# Designing a minibinder for a Chloroflexota ester cyclase

Our target is an ester cyclase from Chloroflexota, possibly a single domain of it.

Target sequence: MSNDTNKALVLASIDEGWNTQRLSIFDELFAPDLVDHSVPRDLPATRDGTKTHAARYWSAFPDLRITIDDQIAEADKVVTRWTAHGTHTGRLMGVPPTGKSVIVTGIRVDRVFGGRIVETWAEFDQLGMLLQLGVASALTPSAPAVG

Starting minibinder: SSMSELIEELEEIVEEMLKSEDGNPVLIAKIYDLIEAMKEVQESGGDEEAREEMREAREELVAAVKKHKGEDPALIARLKEVLEEMQ

Here is the predicted structure of the unmutated complex.
């Protein structure tokens, strides 16, 4: 498939899937045998794991929006640089809602075959997110009680 | 029913919701939160902090079920049965 066709497929997974919160779009755009290397270890590295991973973030950030900043395609791979914005109004990874807004960036790599996404890798600024939520701290030494 | 049997039923409910075009992401996420908390209770041997997190996850799911509309009534009924058995 062409680079433009591969980019459009990945763009749709974000604009029509992630940004509209419709799980059924993932069934159209991801292969049934998808391997998603980016899902947390408590989820299967499958299309269902991807859908559950997305559902967790939508529950925590009902206003989640992802903007595509750049896309590069070569051979069967698409690299997407993105920015996500959301307001933390639901539980996330055991953290009750903080009411705080976050802006985080990430990079996603997708392998395309047969008009579907068949393999996904992703990393995003999770530490930056946790710092913005106020549930992580910089490396600042705590003064112990003097004993 | 044992904790493991309840976890299996919750996992089956989620699998069915994931196949639905109208699957509710909030319910799916909260069921998984509860499953995770239940597994932590098992792994910790019943630690009180883990049990409190399980109770909180259950309460959040109960609240989400009450606010929700448009899901398969049979799945909601199955989910309610699990939640009642956990009391």
């Amino acid at each position: 498939m062409s680079n433009d066709t591969n980019k459009a497929l990945v763009l749709a997974s974000i604009d029509e899937g992630w940004n509209t919160q419709r799980l059924s779009i993932f069934d159209e755009l991801f292969a049934p045998d998808l391997v998603d290397h980016s899902v947390p270890r408590d989820l299967p590295a499958t299309r269902d794991g991807t859908k559950t991973h997305a559902a967790r973030y939508w529950s925590a950030f009902p206003d989640l929006r992802i903007t595509i900043d750049d896309q590069i395609a070569e051979a069967d791979k698409v690299v997407t640089r993105w920015t996500a914005h959301g307001t933390h109004t639901g539980r996330l990874m055991g953290v009750p809602p903080t009411g705080k807004s976050v802006i985080v960036t990430g990079i996603r790599v997708d392998r395309v075959f047969g008009g579907r996404i068949v393999e996904t890798w992703a990393e995003f600024d999770q530490l930056g997110m946790l710092l913005q939520l106020g549930v992580a701290s910089a490396l600042t030494p705590s003064a112990p009680a003097v004993g | 029913s044992s904790m493991s049997e309840l976890i299996e039923e919750l996992e089956e409910i989620v699998e069915e919701m994931l196949k639905s075009e109208d699957g509710n992401p909030v319910l799916i996420a909260k069921i998984y939160d509860l499953i995770e908390a239940m597994k932590e209770v098992q792994e910790s041997g019943g630690d009180e902090e883990a049990r409190e997190e399980m109770r909180e996850a259950r309460e959040e799911l109960v609240a989400a079920v009450k606010k929700h509309k448009g899901e398969d009534p049979a799945l909601i009924a199955r989910l309610k049965e699990v939640l009642e058995e956990m009391q």

Every structure and binding outcome here is a computed prediction, and none is measured at the bench.

Candidate 1. We begin with Pro25Val in the binder's second helix, where the proline rests against the target's Ala55 and Trp58. The variant's predicted interaction keeps about the strength of the starting design, which remains the running best. Valine holds Trp58 and exchanges Ala55 for Leu23, while the binder's Asp22 reaches the target's Arg22 and Ser24. It looks like an even trade.

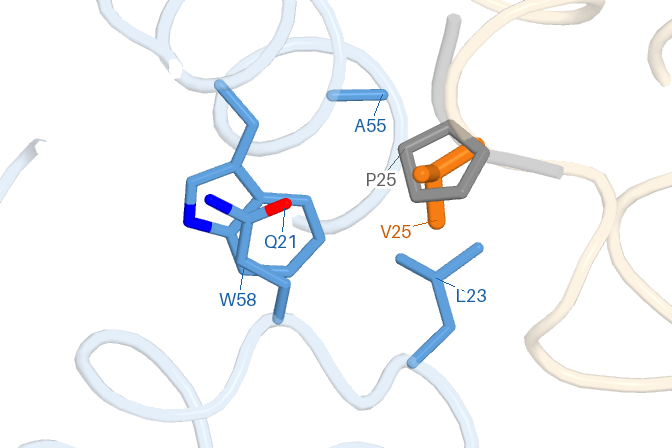
Pro25Val near the target's Leu23, Ala55 and Trp58, with the old side chain gray, the new one orange and target residues blue. Each close-up shows one of several predicted models, with close polar atoms joined by dashes; the text goes by what most predictions agree on, which may be fewer bonds.

Candidate 2. Now we pair Glu36Asn with Glu60Gln. Glu36 sits near a like charge, the target's Asp42, and Glu60, on the third helix, forms a salt bridge with the target's Arg91. The predicted consequence for complex formation is a loss. The binder can no longer be placed reliably. Giving up the bridge may cost more than easing the repulsion repays.

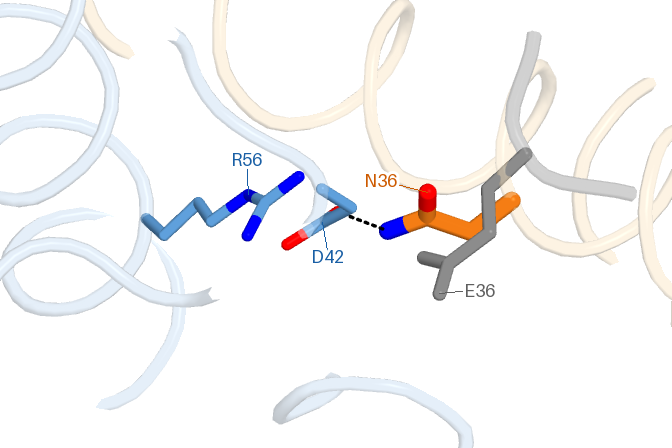
Glu36Asn beside the target's Asp42 and Arg56.

Candidate 3. His68Gln changes a binder loop residue with no lasting hold on the target. Were the binder to take it on, we would expect essentially no change in binding. Glutamine makes no consistent contact either, presumably being too far away.

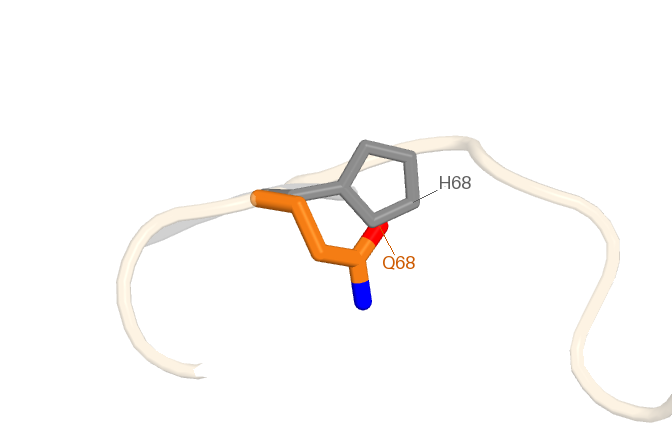
His68Gln, with no target residue close enough to draw.

Candidate 4. Glu60Asp shortens a side chain that bridges to the target's Arg91. At a glance, the prediction seems neutral for binding, so we keep glutamate. Aspartate still makes the bridge, suggesting that this contact tolerates either length of acid.

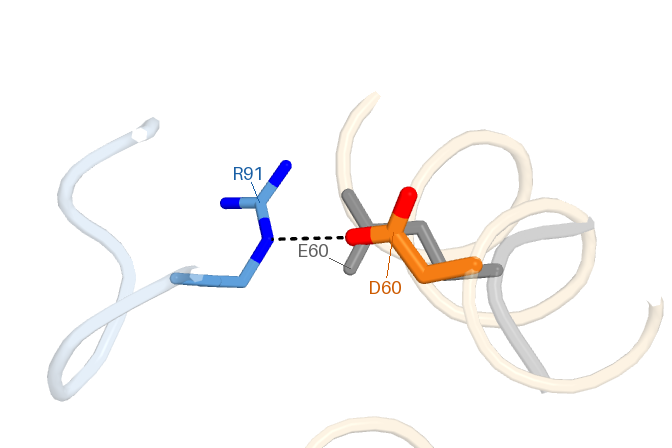
Glu60Asp with the target's Arg91.

Candidate 5. Next come Gly23Phe and Glu56Trp. The binder's loop glycine grazes the target's Leu23, and its third-helix Glu56 also forms a salt bridge with Arg91. In short, predicted binding moves downward. No dependable arrangement emerges. The missing charge could be responsible, as could either bulky ring.

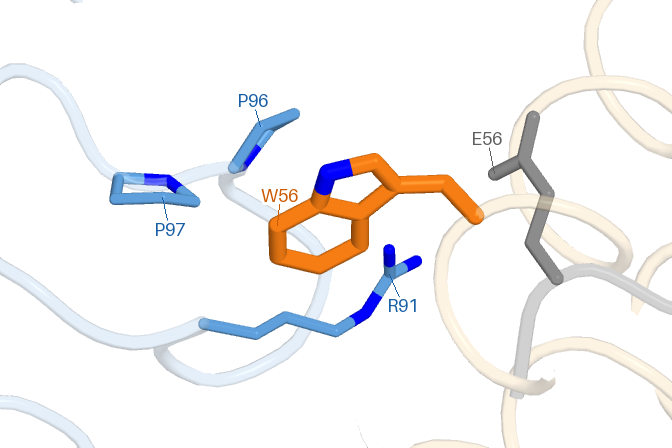
Glu56Trp near the target's Arg91, Pro96 and Pro97.

Candidate 6. Glu36Arg reverses the charge facing the target's Asp42. The modelled interaction stays about as strong as that of the running best, which we retain. Arginine only brushes the target's Asp42, Met93 and Gly94. The new charge ought to suit this spot, but it forms no salt bridge, perhaps explaining the flat result.

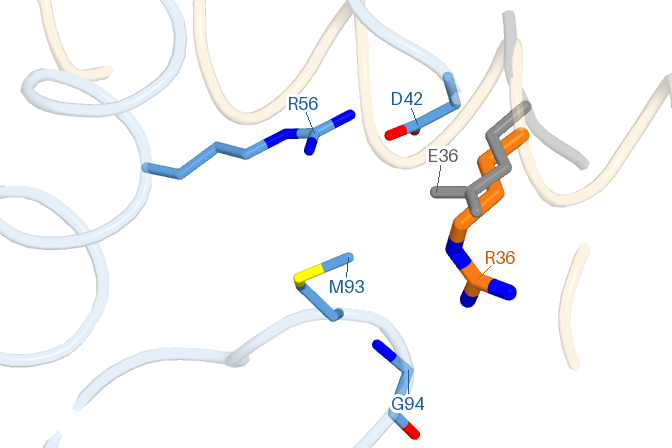
Glu36Arg among the target's Asp42, Arg56, Met93 and Gly94.

Candidate 7. Take Ala29Met with Tyr32Gln, both in the second helix. Ala29 skims the target's Ala55, Arg56 and Ser59, while Tyr32 leans on its Leu43 and Thr52. For complex formation, the computed consequence is a loss. The binder's position becomes uncertain. Methionine may crowd the target helix, though we cannot separate that from the tyrosine swap.

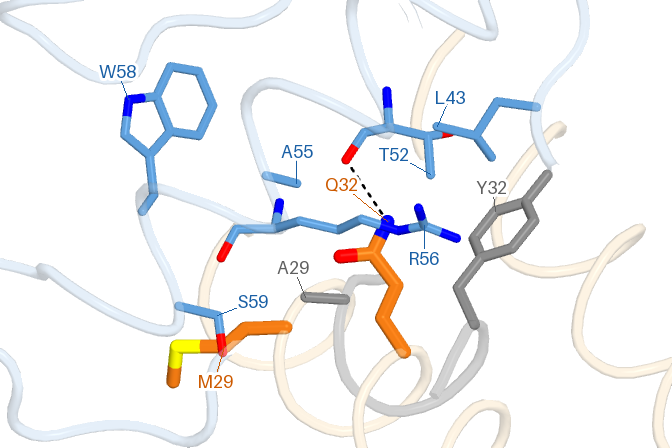
Ala29Met and Tyr32Gln facing the target's Leu43, Thr52, Ala55, Arg56 and Ser59.

Candidate 8. Tyr32Asp comes with Asp33Phe, replacing the ring against the target's Leu43 and Thr52 and an acid at the edge of its Arg91. If the binder adopted both, we would expect a loss of binding. There is no trustworthy placement to inspect. Possibly the acid is poorly accommodated at its new position, but either swap could be responsible.

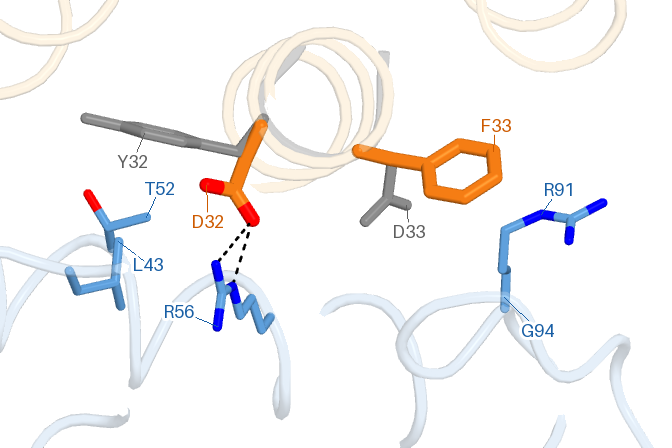
Tyr32Asp and Asp33Phe near the target's Leu43, Thr52, Arg56 and Arg91.

Candidate 9. Gly23Tyr and Tyr32His alter the loop that grazes the target's Leu23 and the ring lying on its Leu43 and Thr52. A quick look says the pair seems to hurt predicted binding. Again the docking is unsettled. Both candidates with an aromatic at binder position 23 have fared poorly, so the loop may dislike one, although neither tests it alone.

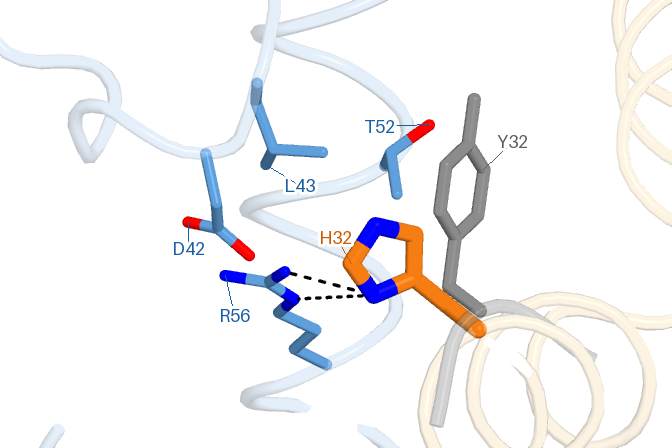
Tyr32His near the target's Asp42, Leu43, Thr52 and Arg56.

Candidate 10. Over on the first helix, we try Leu18Thr. Leucine lies against the target's Asp48 and Lys51, with a backbone hydrogen bond to the latter. The direction of predicted binding is downward. The model cannot settle on a complex. Threonine is shorter, more polar and less comfortable in a helix, and probably cannot cover the same surface.

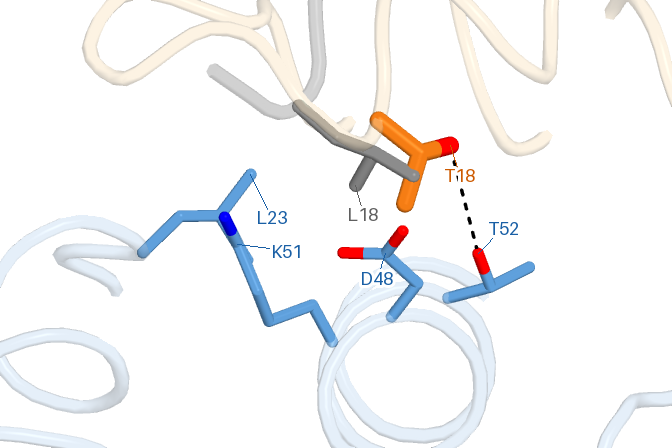
Leu18Thr beside the target's Asp48, Lys51 and Thr52.

Candidate 11. Tyr32Ser, by itself, removes the ring from the target's Leu43 and Thr52. The predicted interaction gains strength, and this becomes the running best. Serine hydrogen-bonds to the target's Arg56, while the binder's Ile28 now meets Thr52 and its Glu36 meets Asp42. A small side chain plausibly lets the helix settle closer. Glutamine, aspartate and histidine are all larger, though each came with a second swap.

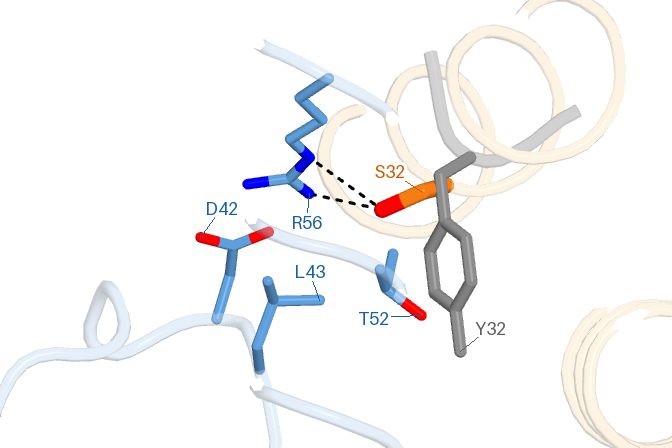
Tyr32Ser near the target's Asp42, Leu43, Thr52 and Arg56.

Candidate 12. Building on Ser32, Asp22Asn neutralizes a binder loop residue that has no regular target partner. The predicted effect on complex formation is no real difference, and we leave it aside. Asparagine finds no partner either, so this charge appears to matter little.

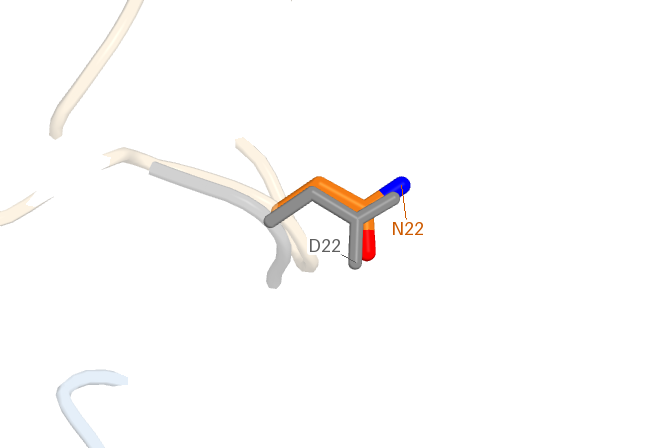
Asp22Asn, with no target residue within drawing range.

Candidate 13. Consider Ile28Leu with Ala29Phe. Ile28 touches the target's Thr52 and Ala55, and Ala29 sits against its Arg56. Were we to accept both, the expected result would be a large loss of binding. No convincing complex is found. As with methionine, bulk at position 29 may push the helices apart, although the reshaped residue 28 could contribute.

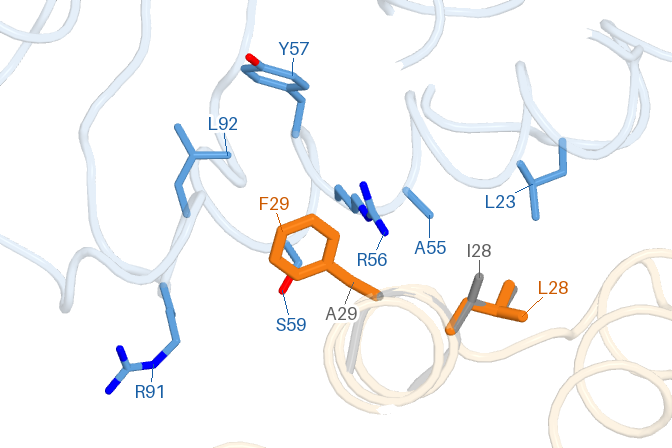
Ile28Leu and Ala29Phe laid onto the earlier design's pose, near the target's Ala55, Arg56, Tyr57 and Ser59.

Candidate 14. Leu18Met revisits the leucine against the target's Asp48 and Lys51. In brief, it seems to hurt binding in the model. Methionine preserves those contacts and the backbone hydrogen bond, so the contacts do not explain the drop.

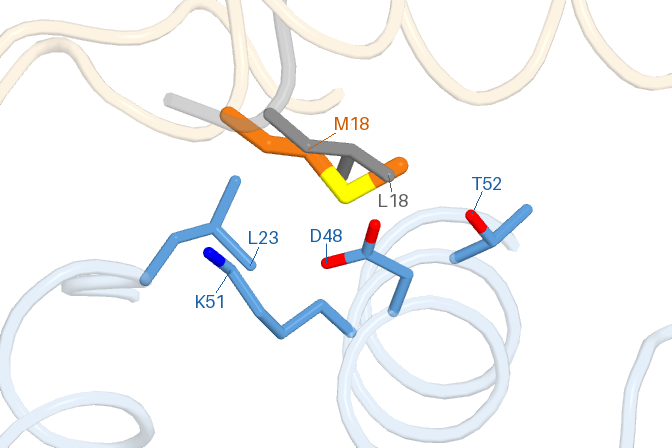
Leu18Met beside the target's Asp48, Lys51 and Thr52.

Candidate 15. Glu36Lys replaces the glutamate that now presses against the target's Asp42. Predicted binding heads sharply upward, giving us a new running best. Lysine keeps the contact without the like charge, so relief of repulsion is the likely reason. Why did arginine not help? It is tested alongside Tyr32, where position 36 sits less snugly against Asp42, so the surroundings may matter as much as the side chain.

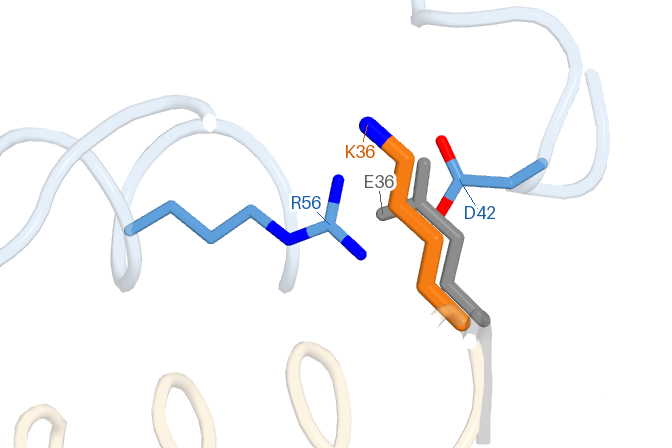
Glu36Lys with the target's Asp42 and Arg56.

Candidate 16. With Ser32 and Lys36 in place, we try Val26Asp and Ala29Gly. Val26 just reaches the target's Ser59, and Ala29 rests on its Arg56. The computed interaction gains strength over the running best, and we carry both forward. The binder's Asp26 and Lys30 hydrogen-bond to Ser59, and glycine only skims the target helix. Meanwhile, its Pro25 leaves Ala55 and its Ile28 leaves Thr52. Extra room may let those polar contacts form, but neither swap can claim the gain alone.

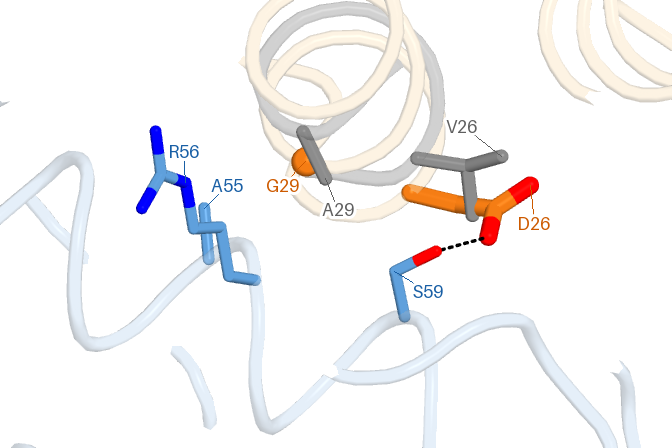
Val26Asp and Ala29Gly opposite the target's Ala55, Arg56 and Ser59.

Candidate 17. Here we combine Gly23Pro and Asp33Trp. The glycine currently has no stable contact, and the aspartate lightly touches the target's Arg56 and Arg91. The predicted consequence for complex formation is a gain, and we keep both. Proline rests on the target's Leu23. Tryptophan nestles against its Arg56, Arg91, Leu92 and Met93, with modelled hydrogen bonds to Ser59 and the backbones of both arginines. The binder's Ala57 also meets Arg91, while its Leu18, Asp26 and Lys30 lose their hydrogen bonds to the target.

Tryptophan offers broad packing plus a hydrogen-bond donor that phenylalanine lacks, and proline may steady the loop without aromatic bulk. We cannot divide the credit between them.

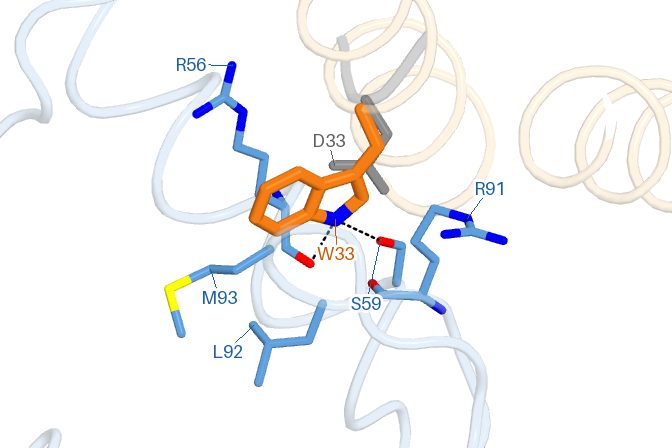
Asp33Trp among the target's Arg56, Ser59, Arg91, Leu92 and Met93.

That gives us our overall best, carrying Gly23Pro, Val26Asp, Ala29Gly, Tyr32Ser, Asp33Trp and Glu36Lys. Its interface is confidently modelled, and its predicted binding is far better than where we began.

Final sequence: SSMSELIEELEEIVEEMLKSEDPNPDLIGKISWLIKAMKEVQESGGDEEAREEMREAREELVAAVKKHKGEDPALIARLKEVLEEMQ

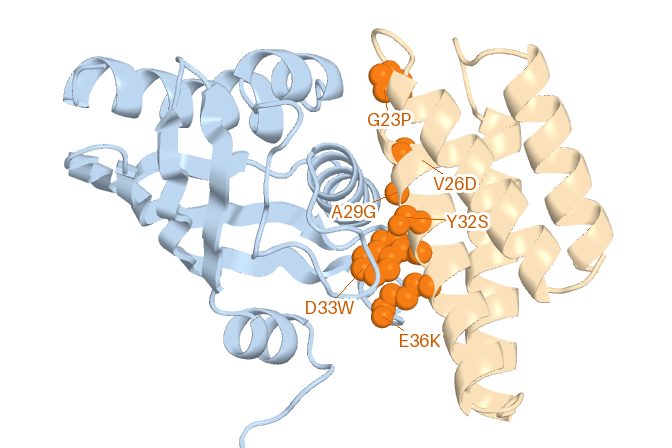
The final complex, with the target pale blue, the binder pale orange and side chains that differ from the start as orange spheres.

So what does this target want? Along the binder's second helix, the predictions favor a small, hydrogen-bonding serine at 32 for the target's Arg56, and lysine at 36 beside its Asp42. As members of paired swaps, they also favor glycine at 29 and tryptophan at 33, the latter reaching from the target's helix to its Arg91 loop.

Around that center, the favored design has nonpolar residues: Leu18 against the target's Asp48 and Lys51, Pro23 against Leu23, Pro25 against Trp58 and Ile28 against Ala55. The third helix supplies acids at 56 and 60 for Arg91, with aspartate tolerated at 60, and its Glu53 hydrogen-bonds to the backbone of the target's Gly94.

The predictions argue against an acid facing Asp42 and against threonine or methionine at 18. More tentatively, since the evidence comes from pairs, they discourage bulk at 29, aromatics at 23 and removing either acid that holds Arg91.